Antibody Fv design against a Micromonosporaceae barstar-domain protein

This site asks an antibody to cover exposed hydrophobic side chains while accommodating the charges scattered among them. The target, a barstar (barnase inhibitor) domain-containing protein from Micromonosporaceae, presents strands bearing aliphatic, aromatic and charged residues beside an acidic helix.

Target sequence: MREAGTVNVVIDGRFILDEADLHRRLAGALGYGPYYCHDLDDLGRRLASGDPRPLQLVWIYAASLRLALGLELYDRYVRTLEEIEATDVGRDWNERFIFRVFE

Starting Fv: VH: QVQLQQSGAELVRPGASVTLSCKASGYTFTDLEIHWVKQTPVHGLEWIGTIFPEPDKTAYNQKFKGKAILTAGKSSSTAYMELRSLTSEDSAVYYCTGFDFRGTYWGQGTLVTVSA VL: DVVMTQTPLSLPVSLGDQASISCRSSQSLYFANGVHNLHWYLQKPGQSPNLLIYKASYRASGVPDRFSGSGSGTDFTLKISRVEAEDLGVYFCSQDRHTPITFGGGTKLEIK

Computed backbone of the complex, before any changes:
């Protein structure tokens, strides 16, 4: 159980230009294939269904990411990801999605 | 399973710098998120900052920008914290700790004493 | 910064007593779906902190069920139903809902 069960994905907000750019980064890091729709609905469905698990997704310089996405869109992403993490609370560590944000 | 082994106690003079180390084992180092925490009787526990060994990124508590510099050596599976321009207020126990989906893992702490 | 205020600072008890420790935050720690980003640690003498309770009410692996956490919003409580000698030490709450991560000042649980 030791090995590649853990995926730690860091998104540096300073290097994200817009929503499309965020999804390109996420698709590559999460191993999503060509049928990934590059939108919040599909991201949310995949993460909620456990694709992948375990996963730690970390946003750093998130103020820059918020600027790149705009407040409303940023808040929708954050809310969705937080709700998915909250659903996993109490599960075994190798079944969890963890979301962390650093300004 | 994850183990964080910190370097030994330091006795240093004001104005000097010191580098503390935190060696990780029992897990792939580049997948760790490593935090540094200061503990003093006066201020309790204070988060200093976080380093992600891959892609070698840092995030700092504003209070500690300029005081602490976090780096990592991937080949040695070791995180480092340099404390600069030491004063008596830097005397503390410093912990490295891993926060991830497995929970939290703490090193044993390194005592730094700054004395003339 | 979110200020975390613990009471009491010192809690003398006899073995077998129930103990209760309060933690209040200066901002809501509500995360989502009833979950709060409030955690409890125990630091035994000469040791580093160890996680007891995460997300306000979930016991960490290996933590006895005599430990329980409750609360919401800005007010949280850690309870120990029957204090044992191994429970002595300093208890800290922490929050990671808001940056920077902050900690309470600690509550020393000690024998009368």

All structures and outcomes here were computed, and none was measured. Numbering is sequential along each chain. Binder residues are marked VH or VL, and unmarked residues belong to the target.

In the starting model, VH Phe52 lay across Val10, Val58, Ile60 and Phe102 on the strands, while CDR-L1 covered the helix around Ala86. VH Glu33 and VL Asp96 both paired with Arg100. Each step was made from, and compared with, the best design so far, called the reference.

Step 1 combined VH F52R/K57R with VL Y58D, and predicted binding was much weaker. The model could not place the variant reliably. VH Lys57 had paired with Asp12, and VL Tyr58 had rested on Val89 and Gly90. Putting a charge on the hydrophobic patch under VH Phe52 was plausibly costly, though that mutation was not tested alone.

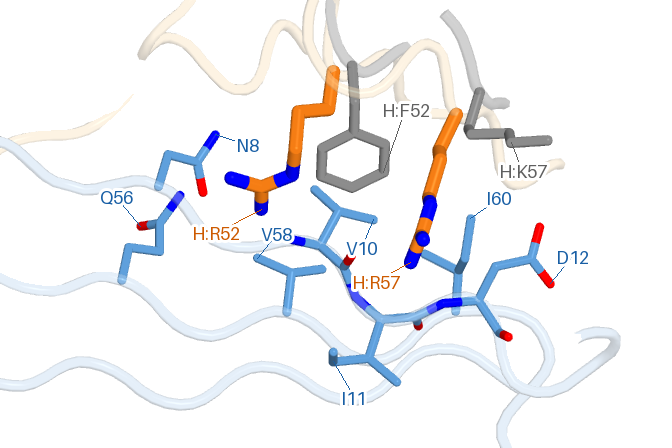
VH F52R/K57R overlaid on the reference pose near Val10, Asp12, Val58 and Ile60, with old side chains gray, new ones orange and target residues blue. The close-ups each come from a single predicted structure, whose polar contacts are dashed; only those that persist from model to model count as bonds in the text.

Step 2, VH F52W/P55R with VL T99L, was also predicted to impair binding severely and gave no dependable pose. VH Phe52 and VH Pro55 had shared Val10, so larger side chains may have crowded CDR-H2 against the strands. VL Thr99 had only grazed the target's C-terminus.

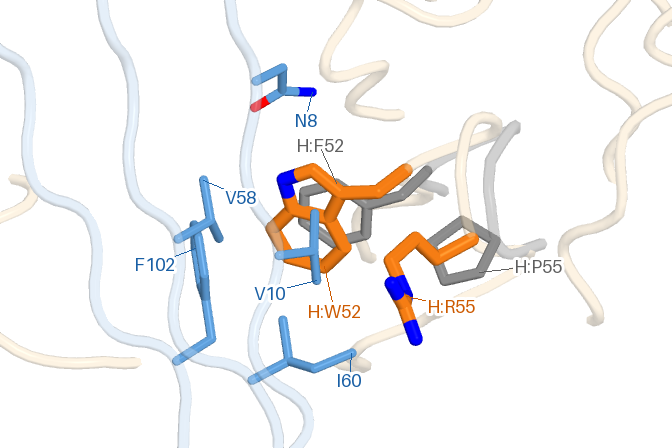
VH F52W/P55R beside Val10, Val58, Ile60 and Phe102.

Step 3 introduced VL Y54D/Y58R/D96N, which the model found far less likely to bind. The new contacts were uncertain. Framework VL Tyr54 had hydrogen-bonded to Arg96, and VL Asp96 in CDR-L3 had formed a salt bridge with Arg100. Asparagine keeps aspartate's shape without its charge, which may account for part of the loss.

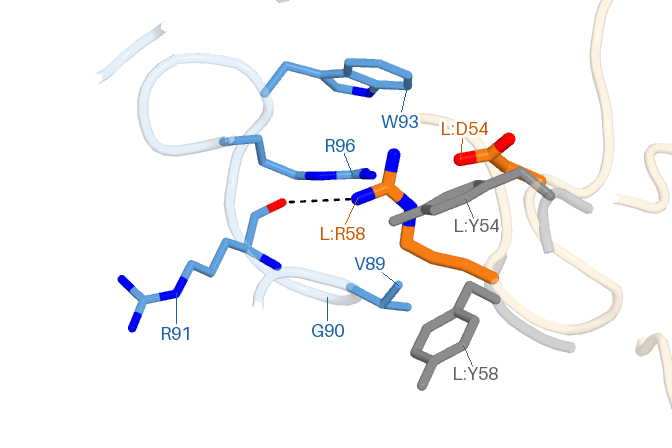
VL Y54D/Y58R near Val89, Gly90, Trp93 and Arg96.

In step 4, VH G26Y with VL V35Y/T99K made predicted binding much weaker. No trustworthy complex emerged. VH Gly26 had made no lasting contact, whereas VL Val35 had fitted against Ala86 and Val89 on the helix, where a tyrosine ring may have been too large.

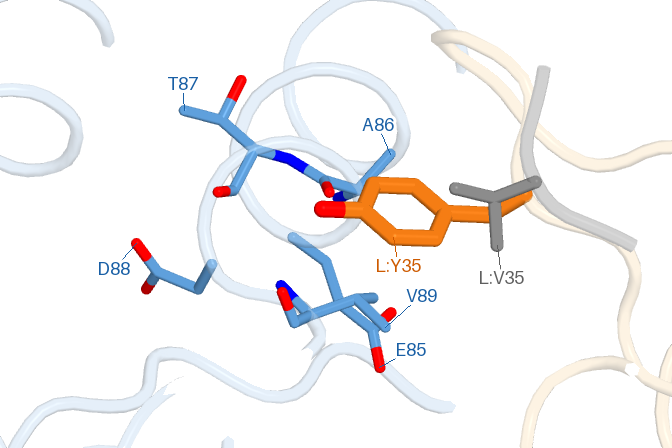
VL V35Y overlaid on the reference pose by Glu85, Ala86 and Val89.

In step 5, VH P55Q/F101Y with VL N33L made predicted binding much stronger, and this design became the reference. VH Gln55 kept the contact with Val10 and added a hydrogen bond to the Asn8 backbone, which proline's side chain cannot make. VL Leu33 exchanged a hydrogen bond to the Glu83 backbone for packing on that residue and stayed against Ala86. In CDR-H3, VH Tyr101 kept Pro54 but left Gln56, Trp93 and Ile98 for Asn94, bonding backbone to backbone. Elsewhere, VL Thr99 gained a hydrogen bond to the Glu103 backbone. No single mutation could be credited.

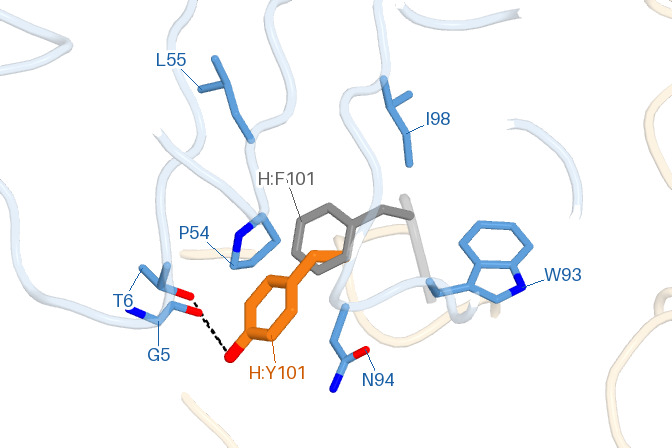
VH F101Y among Pro54, Trp93, Asn94 and Ile98.

Step 6 tried VH E33Y/Y101F with VL K55L and was predicted to impair binding greatly. Its pose was unresolved. The mutations removed the charges through which VH Glu33 had paired with Arg100 and VL Lys55 with Glu85. These seemed likelier causes than restoring VH Phe101, which had packed well at the start.

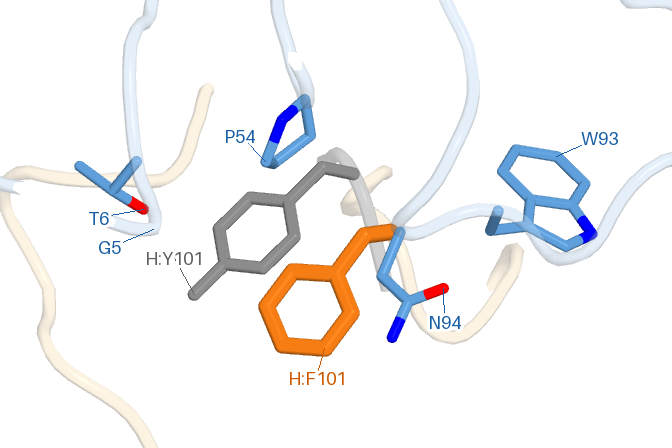
VH Y101F overlaid on the reference pose near Pro54, Trp93 and Asn94.

With VH E33W/F99R in step 7, the Fv was much less likely to bind, by the model, and could not be positioned with confidence. VH Phe99 had lain against Gln56, Trp93, Ile98 and Arg100. Removing an acidic partner of Arg100 while placing another arginine beside it probably turned attraction into repulsion.

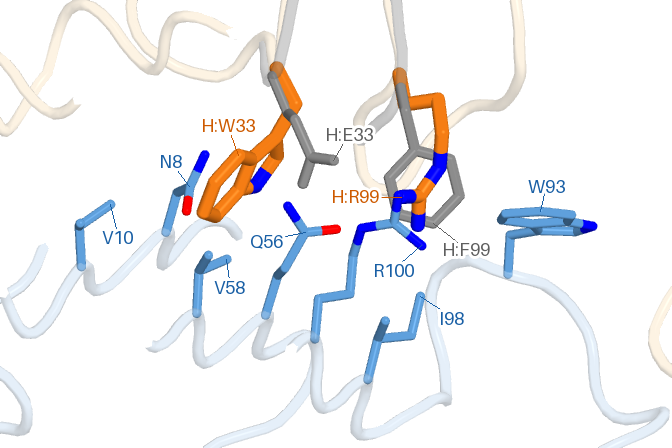
VH E33W/F99R overlaid on the reference pose around Gln56, Trp93, Ile98 and Arg100.

Step 8, VH T58S with VL Y54V/T99I, sharply weakened predicted binding. VL Val54 lost the tyrosine's contact with Trp93, and VL Ile99, lacking a hydroxyl, lost the bond to the Glu103 backbone. VH Ser58 gave up only glancing contacts. VH His35 and VH Trp47 also came off Phe102, and VH Gln55 lost its bond to Asn8, suggesting a wider loosening along the strands.

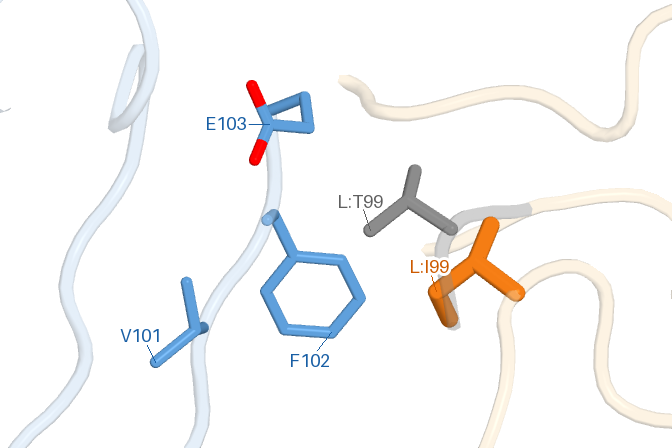
VL T99I beside Val101, Phe102 and Glu103.

Step 9, VH D100N/Y101F with VL Y54R, was predicted to improve binding and was carried forward. The restored VH Phe101 settled among Thr6, Pro54, Leu55, Gln56, Trp93 and Ile98, with its backbone bonded to Arg96. This pocket appeared to take the ring more fully without a hydroxyl. VL Arg54 traded packing on Trp93 for a hydrogen bond to the Val89 backbone, despite the nearby positive charge of Arg96. VH Asn100 made no stable contact, so its contribution was unclear.

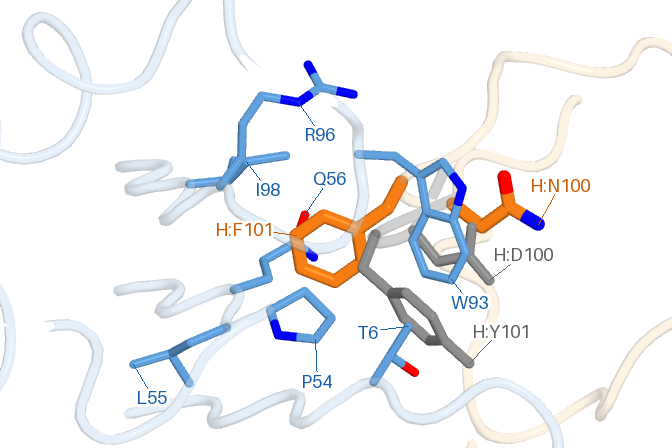
VH D100N/Y101F with Pro54, Gln56, Trp93, Arg96 and Ile98.

Step 10 joined VH Y27D/F101Y to VL D96S, and predicted binding fell steeply. There was no reliable pose to inspect. VH Tyr27 had merely brushed Thr6, but the other mutations returned a hydroxyl to the ring in the pocket and removed a salt bridge to Arg100. Since VH Tyr101 had been compatible with the gain in step 5, the lost charge was the stronger suspect.

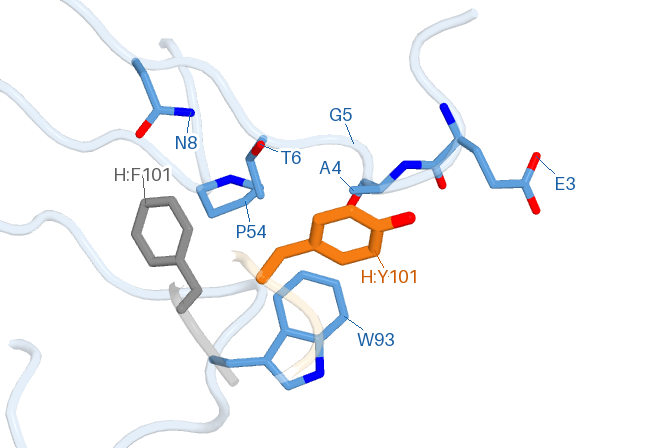
VH F101Y overlaid on the reference pose near Thr6, Pro54 and Trp93.

Step 11, VL F31L/R97P, left predicted binding about the same, and the reference stood. VL Leu31 covered Glu82, Glu85 and Ala86 as phenylalanine had, suggesting that an aromatic ring was unnecessary. VL Pro97 gave up the salt bridge to Glu82, while VL Leu33 picked up Thr87. That bridge was either worth little or compensated for.

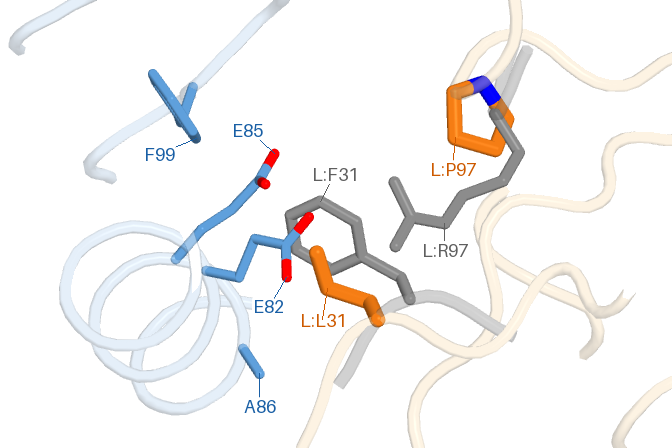
VL F31L/R97P with the target's Glu82, Glu85, Ala86 and Phe99.

Step 12 paired VH T30L with VL Y58I, giving a new reference that was more likely to bind, by the model. VH Leu30 lay against Arg2, whereas the threonine had lacked a steady partner. VH Tyr27 gained backbone hydrogen bonds to Arg2 and Glu3, and VH Asp31 also met Arg2. In CDR-L2, VL Ile58 kept Val89 but released Gly90. The closer hold of CDR-H1 on the target's N-terminus may explain the gain, although the mutations were not separated.

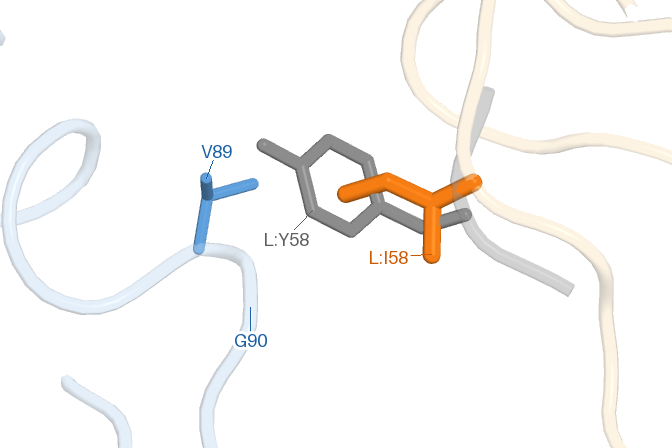
VL Y58I next to Val89 and Gly90.

After VH K57L with VL R54Y in step 13, predicted binding was weaker. VH Leu57 preserved the lysine's packing on Val10 and Ile60 but could not pair with Asp12. VL Tyr54 lost the bond to Val89, and VH Phe101 lost its backbone bond to Arg96. These polar interactions apparently outweighed any relief from removing positive charges near Arg14 and Arg96.

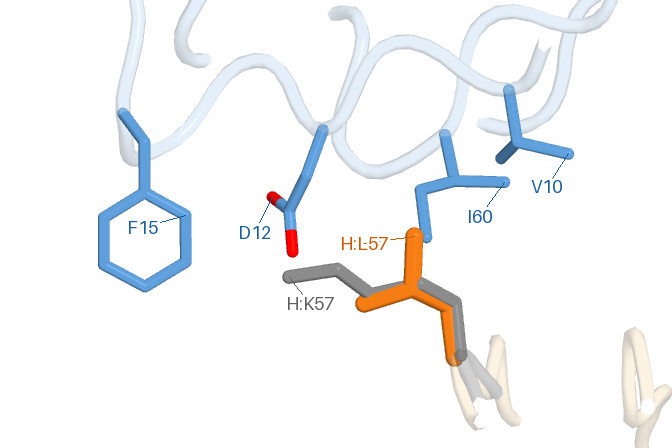
VH K57L beside Val10, Asp12, Phe15 and Ile60.

Step 14, VH E54P/F99Y with VL A32S, was predicted to impair binding. VH Glu54 had formed a salt bridge with Arg2. The proline touched Gly5 instead, and the backbone bonds from VH Tyr27 and VH Thr28 to the N-terminus disappeared. VH Tyr99 kept the contacts with Ile98 and Arg100, while VL Ser32 held Glu82 but lost Glu83. Release of the N-terminus seemed the likeliest cause.

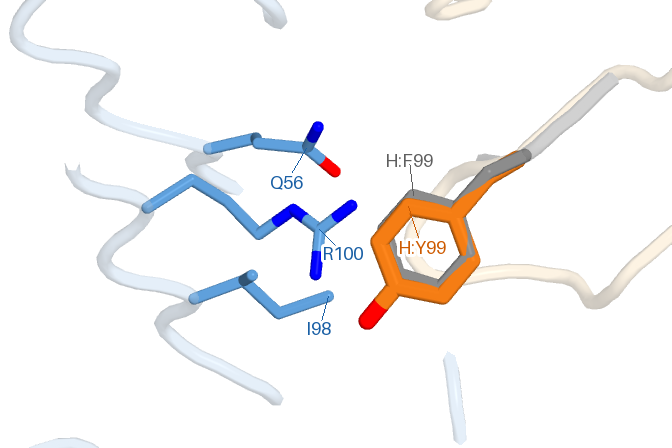
VH F99Y against Gln56, Ile98 and Arg100.

Step 15 brought in VH Y27L/R102N with VL F31Y, which the model judged less likely to bind. VH Leu27 came away from the N-terminus, and VH Asn102 lost the arginine's salt bridge to Glu3 and most of its contact with Trp93. VL Tyr31 left Ala86 and added hydrogen bonds to Glu85 and the backbone of the target's Phe99, seemingly too little to compensate.

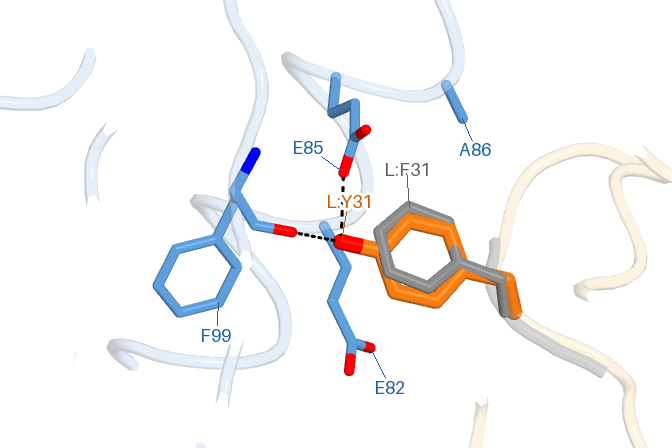
VL F31Y among the target's Glu82, Glu85, Ala86 and Phe99.

For step 16, VH L30F/E33F/F101G, predicted binding was weaker. VH Phe30 only skimmed Arg2 and Asn8. VH Phe33 rested on Gln56 and Val58, without the glutamate's hydrogen bond to Gln56 or bridge to Arg100. VH Gly101 bonded to Gln56 and Arg96 through its backbone but had no side chain to fill the pocket. Each loss could have contributed.

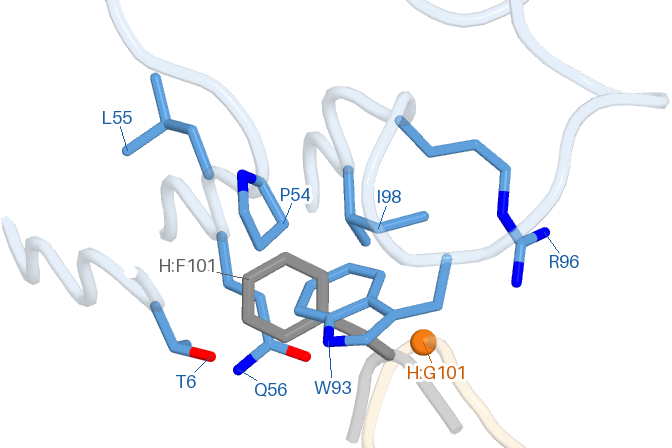
VH F101G with Pro54, Gln56, Trp93, Arg96 and Ile98.

Step 17 combined VH K57F/T58V with VL R97K and was predicted to impair binding severely. VH Phe57 abandoned Asp12 and Val10 to lie on Ile60, Tyr61 and Phe102, and CDR-H1 lost backbone bonds to the N-terminus. Neither VH Val58 nor VL Lys97 held a steady contact. Because losing the Glu82 bridge had been tolerated in step 11, the VH mutations were the more probable cause.

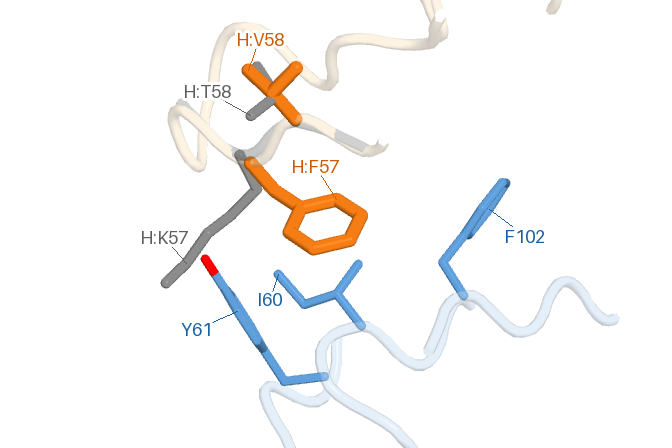
VH K57F/T58V near Ile60, Tyr61 and Phe102, with the reference binder overlaid on the variant's pose.

Step 18, VH Q55L with VL D96E, left the Fv far less likely to bind, by the model. VH Leu55 still touched Val10 but lost the hydrogen bond to Asn8, while VL Glu96 kept the bridge to Arg100. Packing of VH Thr50 on Phe102 and of VH Lys57 on Asp12 also lapsed. The missing amide or the longer acid may have been responsible, but these modest contact changes did not fully explain so large a drop.

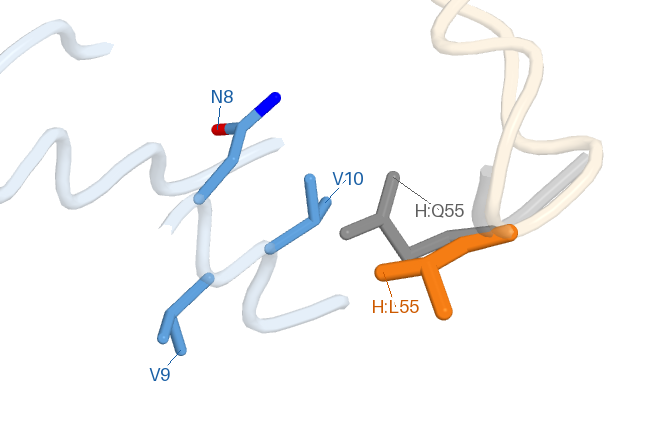
VH Q55L alongside Asn8, Val9 and Val10.

The best design overall came from step 12, with predicted binding much stronger than at the start. It carried VH T30L/P55Q/D100N and VL N33L/Y54R/Y58I, with VH position 101 back at its original phenylalanine, and the model was confident of its interface.

Final Fv: VH: QVQLQQSGAELVRPGASVTLSCKASGYTFLDLEIHWVKQTPVHGLEWIGTIFPEQDKTAYNQKFKGKAILTAGKSSSTAYMELRSLTSEDSAVYYCTGFNFRGTYWGQGTLVTVSA VL: DVVMTQTPLSLPVSLGDQASISCRSSQSLYFALGVHNLHWYLQKPGQSPNLLIRKASIRASGVPDRFSGSGSGTDFTLKISRVEAEDLGVYFCSQDRHTPITFGGGTKLEIK

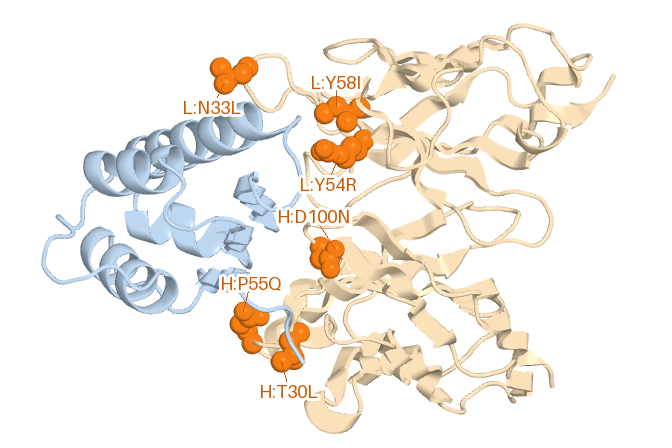
The whole final complex, with the target pale blue, the binder pale orange and side chains that differ from the start as orange spheres.

Since mutations always came in groups, the preferences at single positions are inferences. The predictions favored phenylalanine at VH 52 over the hydrophobic strands and at VH 101 in the pocket by Pro54 and Trp93. On the helix they favored aliphatic side chains, namely VL Leu33, VL Val35 and VL Ile58. Around this packing they favored matched charges, with VH Glu33 and VL Asp96 on Arg100 and VH Lys57 on Asp12. They also favored side chains that can donate hydrogen bonds to the target's backbone: VH Gln55, VL Arg54 and VL Thr99. The target's N-terminus was best held with VH Tyr27, VH Leu30, VH Glu54 and VH Arg102 in place.

VL 31 and VL 97 showed some freedom, accepting leucine and proline together. The predictions argued against removing the acids around Arg100 or adding a positive charge beside it, putting bulkier residues at VH 52 or VL 35, charging VL 58, and trading the polar groups at VH 55, VH 57 or VL 99 for purely hydrophobic ones.